# Nanobody variants against a Mobiluncus protein

The target is the dinitrogenase iron-molybdenum cofactor biosynthesis domain-containing protein from Mobiluncus.

Target sequence: MDMKLDIRSRNVATGELMNAAEEAQWLRNQLAPHAPAPTQALVVAVNVDGTTVGGGLGRAREIAVASVTPDGKLSQWRVEGVGWDVWHDQGPHGSHHGRIVSFMRENQVSVVVSGHAGPPMVRTLLKLGILPVLGVGGDAQDAARSAAAEYREMLAQSAG

Starting nanobody, numbered sequentially along the chain: QVQLVESGGGLAKPGGSLRLSCVATGTIPEILAMGWYRQAPGKDRELVAEITSGGSTNYADSVKGRFTISRDDAKNAVYLQMSDLKSEDTAVYYCNIFTMRKSGILSIPAEYWGQGTRVTVSS

All structures and effects on binding described here are computed predictions, not measurements.

## 1. I108S

If I108S is made, binding is likely to be poorer than for the starting design, which remains the reference (the best design so far). In the binder's CDR3, I108 rests against E23 and A24 on a target helix. Serine is small and polar, so it probably cannot replace that nonpolar contact. The variant has no reliable modelled pose, so its own contacts are unknown.

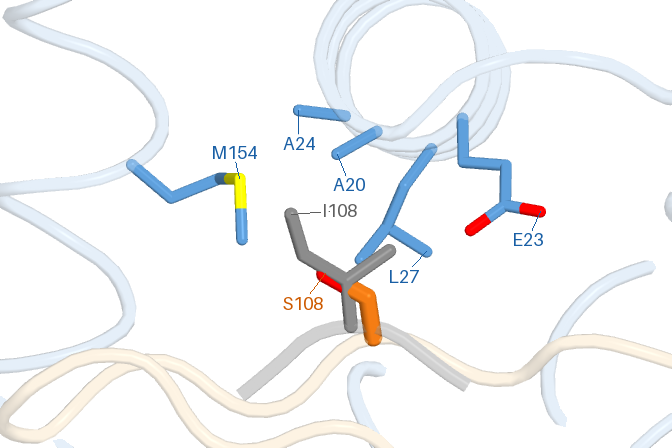
I108S beside target A20, E23 and A24, with the old side chain in gray, the new one in orange and target residues in blue. Here and below, any dashes link polar atoms that lie close in one sampled model; the text counts only contacts that most of the models share.

## 2. L106K

The binder with L106K is predicted to be a weaker hit than the reference, and the mutation is dropped. CDR3 residue L106 lies against target E153 and M154. Lysine might seem a good partner for the glutamate, but the variant cannot be placed on the target with confidence. This helical patch may need a hydrophobic side chain more than an opposite charge.

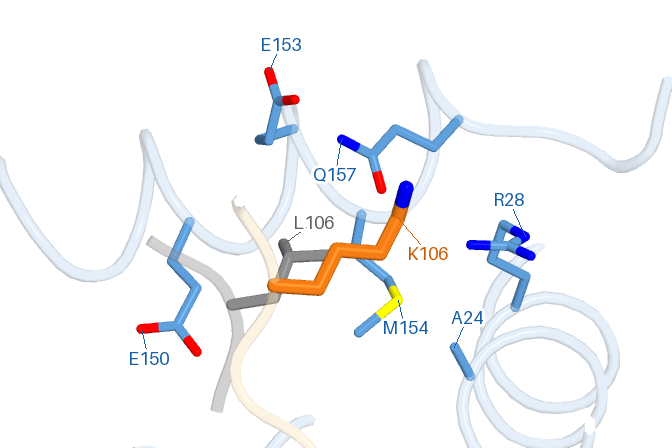
L106K, laid onto the reference pose, near target E150, E153 and M154.

## 3. E111D

Following E111D, predicted binding is reduced, so the reference stands. E111 in CDR3 makes a backbone-to-backbone hydrogen bond with target R10, packs against V12 and forms a salt bridge with R123. Aspartate keeps the charge but is one methylene shorter, which may leave less nonpolar surface to cover target V12. The variant's pose is too uncertain to confirm this.

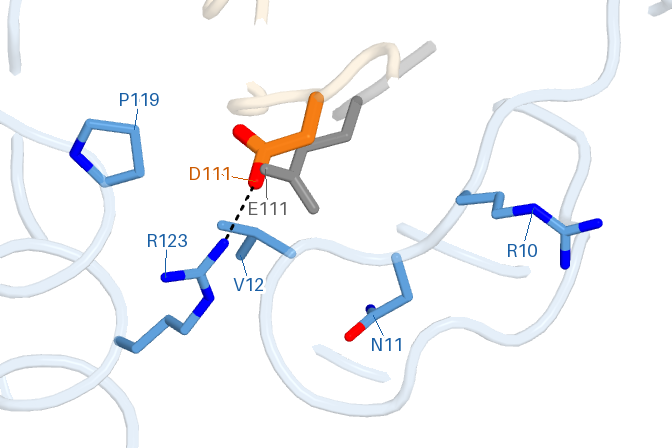
E111D with target R10, V12, P119 and R123.

## 4. E30R/G54D

The E30R/G54D pair boosts predicted affinity and becomes the reference. In CDR1, E30 only grazes target G135, whereas R30 hydrogen-bonds to the backbone of target L134. Arginine can donate a hydrogen bond to a carbonyl, which a charged glutamate cannot.

Position 54 in CDR2 has no consistent target contact as either residue, and binder S107 loses a hydrogen bond to target E150. The new arginine contact is a plausible contributor, but neither mutation is tested alone, so the gain belongs to the pair.

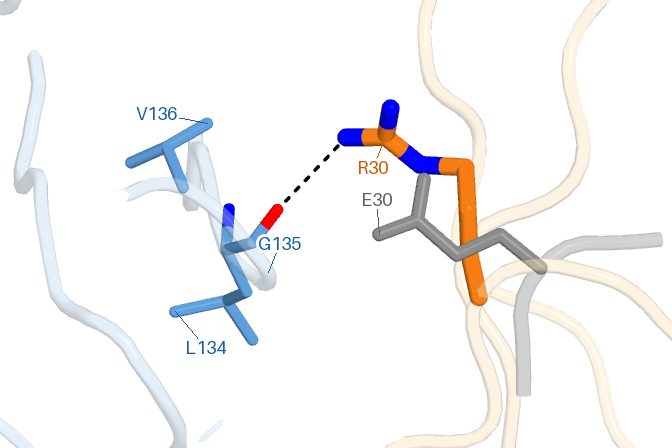
E30R next to target L134, G135 and V136.

## 5. T52Y

Summary for T52Y: a large predicted improvement, which is carried forward. This CDR2 position sits against target H116 both before and after. A tyrosine ring offers the histidine a much broader surface than threonine does, which may make the same contact more valuable. Changes elsewhere could also contribute: binder Q1 now lies against target R8 and hydrogen-bonds to its backbone, and binder F98 reaches target L134.

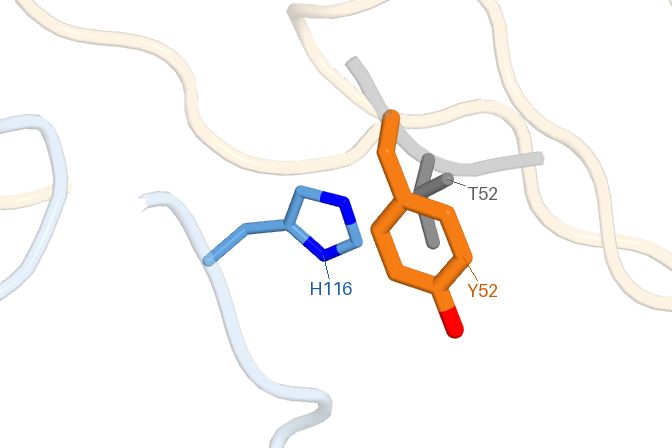
T52Y alongside target H116.

## 6. P109Y

P109Y is expected to strengthen the complex, and it joins the reference. P109 in CDR3 contacts target V12 and V122. Y109 instead packs against P132 and L134 on a target strand and hydrogen-bonds to the backbone of both. Tyrosine seems to suit this strand because its ring can cover nonpolar side chains while its hydroxyl meets the backbone.

Elsewhere, binder R30 gains a hydrogen bond to the backbone of target G135, and binder I105 and S107 gain contacts with target E150. Binder Q1 lets go of target R8, and binder M100 of target L134.

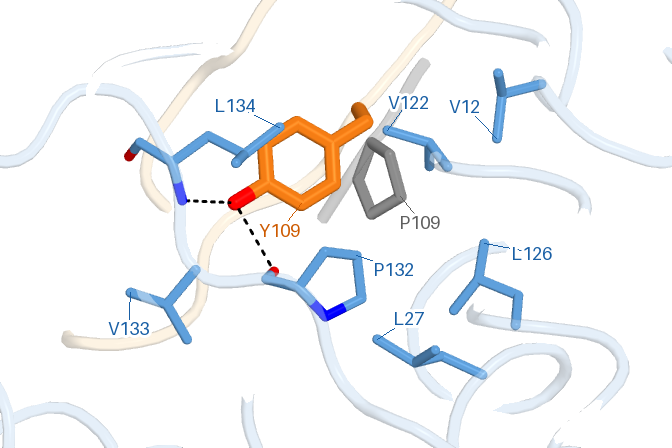
P109Y among target V12, V122, P132 and L134.

## 7. L106M

If L106M is made, binding is likely to be comparable, so the reference keeps leucine. L106 now touches target E150, E153 and M154. Methionine retains M154 and trades the glutamates for target A24, while binder S56 loses its hydrogen bond to target H116. Taken with L106K, this suggests that hydrophobic character matters more here than exact shape.

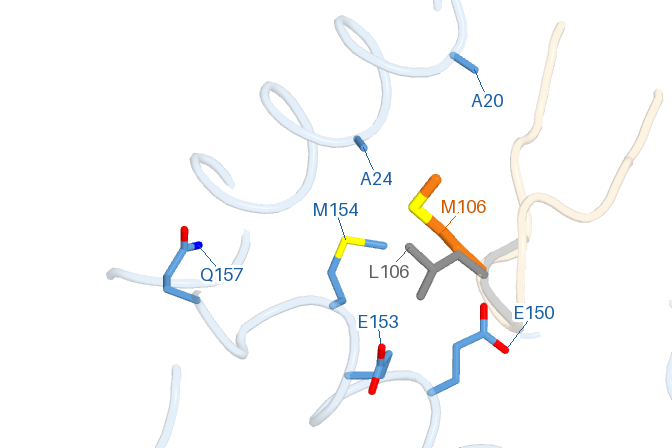
L106M with target A24, E150, E153 and M154.

## 8. Y109I

The binder with Y109I is modelled as a far weaker hit than the reference and is set aside. Isoleucine still touches target L134, but it loses tyrosine's packing against P132 and the hydrogen bonds to the strand's backbone. Binder E111 also loses contact with target P119. Hydrophobicity alone appears insufficient at position 109, where tyrosine's reach and hydroxyl may both count.

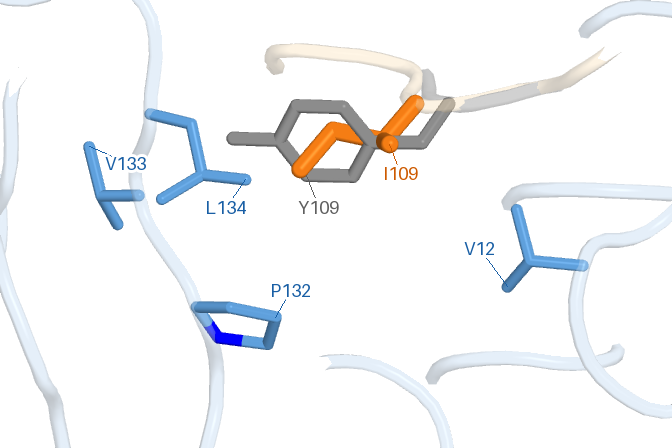
Y109I beside target P132, V133 and L134.

## 9. E111Y

Following E111Y, computed binding is sharply reduced, and glutamate stays. Tyrosine preserves the backbone hydrogen bond with target R10 and the packing against V12 and P119, but gives up the salt bridge to R123. That loss need not be the cause, since a bulky, rigid ring may also fit this site poorly. The contacts alone do not account for so large a drop.

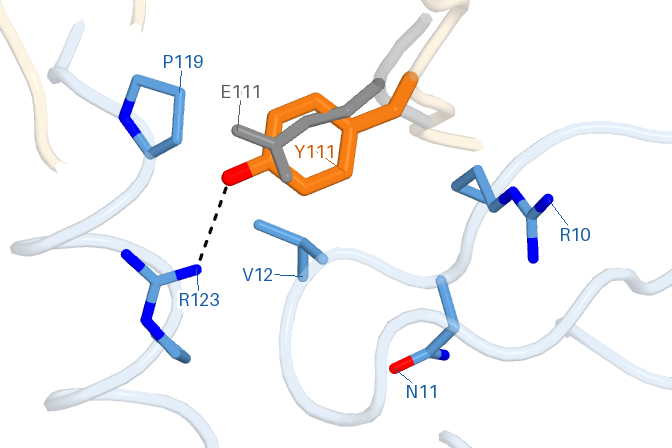
E111Y near target R10, V12, P119 and R123.

## 10. E111L

The E111L mutation spares predicted affinity, and the reference is unchanged. Leucine keeps the backbone hydrogen bond with target R10 and the contacts with V12 and P119, and adds packing against R10. Like tyrosine, it cannot form the salt bridge to target R123, so that bridge appears dispensable, at least when packing compensates. Size may explain the series better than charge: glutamate and leucine fit, while aspartate may offer too little nonpolar surface and tyrosine too much bulk.

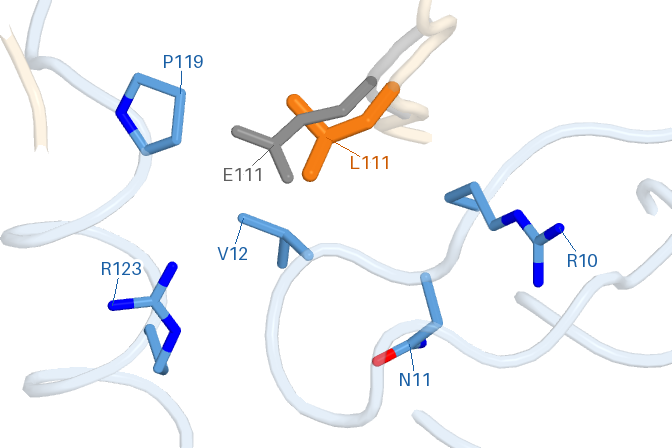
E111L near target R10, V12, P119 and R123.

## 11. A110G

Summary for A110G: a predicted improvement, and the new reference. In CDR3, A110 only brushes target S9 and R10, and G110 is in similarly faint contact with these and V12.

The clearer changes are elsewhere, around target K4. Binder T27 packs against it, the backbone of binder I28 hydrogen-bonds to it, and binder R101 bonds to its backbone. Removing the methyl group, or freeing the loop's backbone, may let the binder settle closer to the target's N-terminal segment.

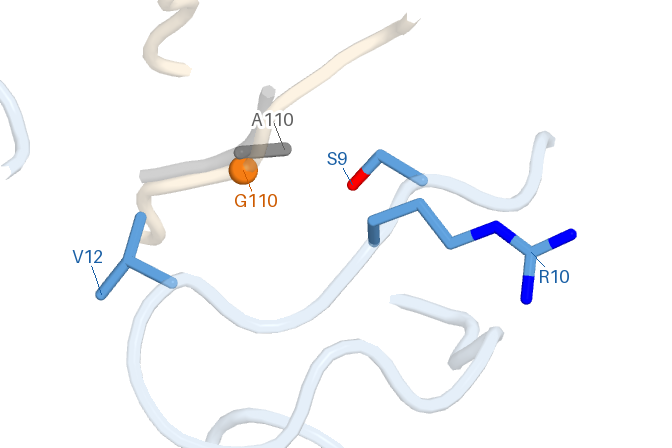
A110G with target S9, R10 and V12.

## 12. F98Q/Y109N

F98Q/Y109N is expected to weaken the complex greatly and is not kept. F98 in CDR3 covers a hydrophobic patch formed by target V12, P119, V122 and L134, of which glutamine retains only P119. N109 merely skims target E23, P132 and L134, without tyrosine's hydrogen bonds to the strand. Binder T27 and I28 also lose target K4, and binder N58 loses its hydrogen bond to target H88.

Replacing both rings with smaller polar amides probably leaves the patch poorly covered, though the share of each mutation is unknown.

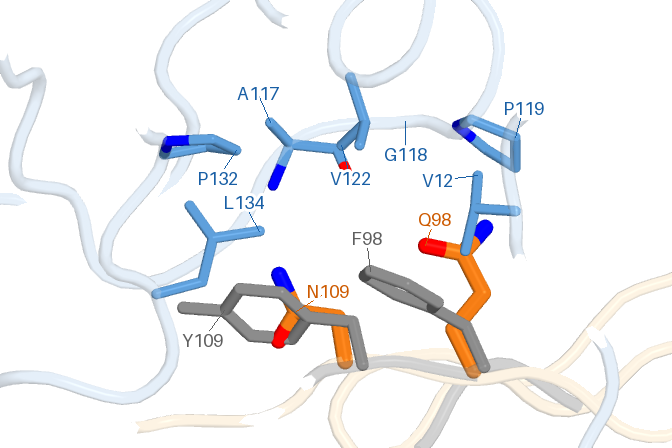
F98Q/Y109N among target V12, P119, V122, P132 and L134.

## 13. S56T/G110Y

If S56T/G110Y is made, binding is likely to be far poorer, so neither mutation is adopted. In CDR2, S56 hydrogen-bonds to target H116, whereas T56 makes only glancing contact with H116 and R59. Y110 packs against target S9, which glycine hardly reaches, yet the contacts of binder T27, I28 and R101 with target K4 disappear.

These are the contacts that arrive with A110G, which fits a need for a small residue at 110. The lost bond at 56 may matter too, and this variant cannot separate the effects.

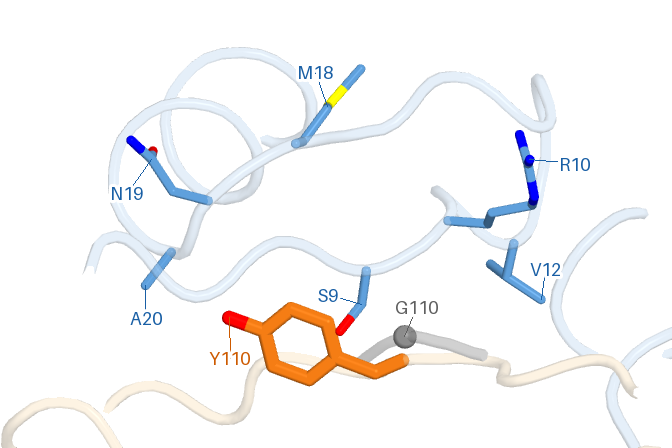
G110Y beside target S9, R10, V12 and M18.

## 14. Y112F

The binder with Y112F is predicted to be a hit comparable to the reference, which retains tyrosine. Y112 in CDR3 lies against target R8 and S9 and hydrogen-bonds to the R8 backbone. Phenylalanine, lacking the hydroxyl, loses that bond and rests against target I7 and S9.

Binder Q1 picks up a bond to the backbone of target R8, while binder I28 and R101 lose bonds to target K4 and M18, respectively. The ring seems to be enough here, with the hydroxyl optional.

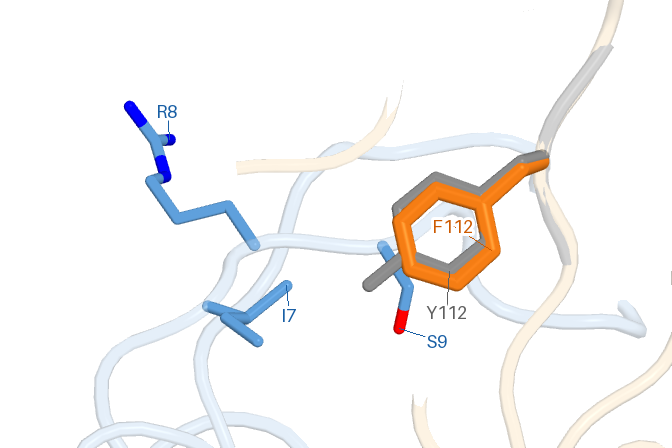
Y112F next to target I7, R8 and S9.

## 15. L32Y

Following L32Y, predicted binding is greatly reduced, and leucine stays. L32 in CDR1 contacts target L134, as do binder F98 and Y109. A larger ring may not fit into this shared space, but the variant yields no dependable pose in which to check that explanation.

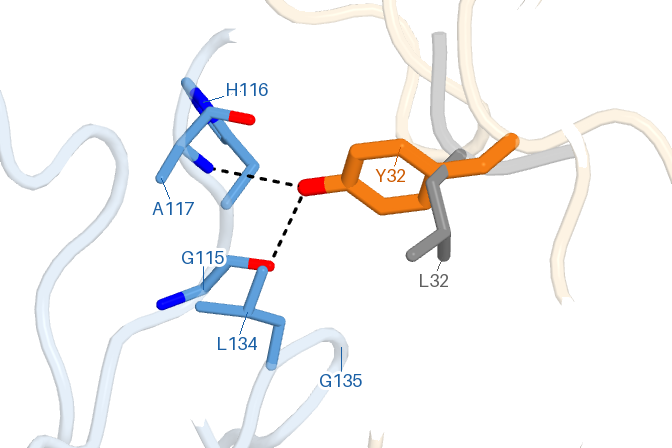
L32Y with target H116, A117, L134 and G135.

## The best design and what the target favors

The best design carries E30R/T52Y/G54D/P109Y/A110G. It is predicted to bind far better than the starting nanobody, with a confidently modelled interface.

Final sequence: QVQLVESGGGLAKPGGSLRLSCVATGTIPRILAMGWYRQAPGKDRELVAEIYSDGSTNYADSVKGRFTISRDDAKNAVYLQMSDLKSEDTAVYYCNIFTMRKSGILSIYGEYWGQGTRVTVSS

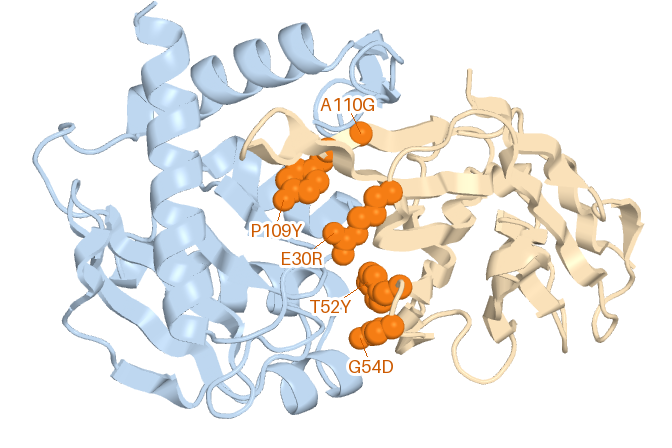
The final complex, with the target in pale blue, the binder in pale orange and the side chains that differ from the start as orange spheres.

The predictions favor a binder that covers the target's nonpolar surface around V12, P119, V122, P132 and L134, using L32, F98 and Y109. Tyrosine at 109 also bonds to the strand's backbone. A second tyrosine at binder position 52 is strongly favored against target H116, to which binder D54 and S56 hydrogen-bond in the final model. Binder R30, tested only together with D54, reaches the backbone of target G135.

Along the rest of CDR3, the predictions favor leucine or methionine at 106 and isoleucine at 108 against the target's helices, glycine at 110, glutamate or leucine at 111, and tyrosine or phenylalanine at 112.

They disfavor lysine at 106, serine at 108, isoleucine at 109, aspartate at 111, and tyrosine at 32 or 111, along with the pairs F98Q/Y109N and S56T/G110Y. At the positions tested, fit and nonpolar coverage appear to be better guides than charge matching.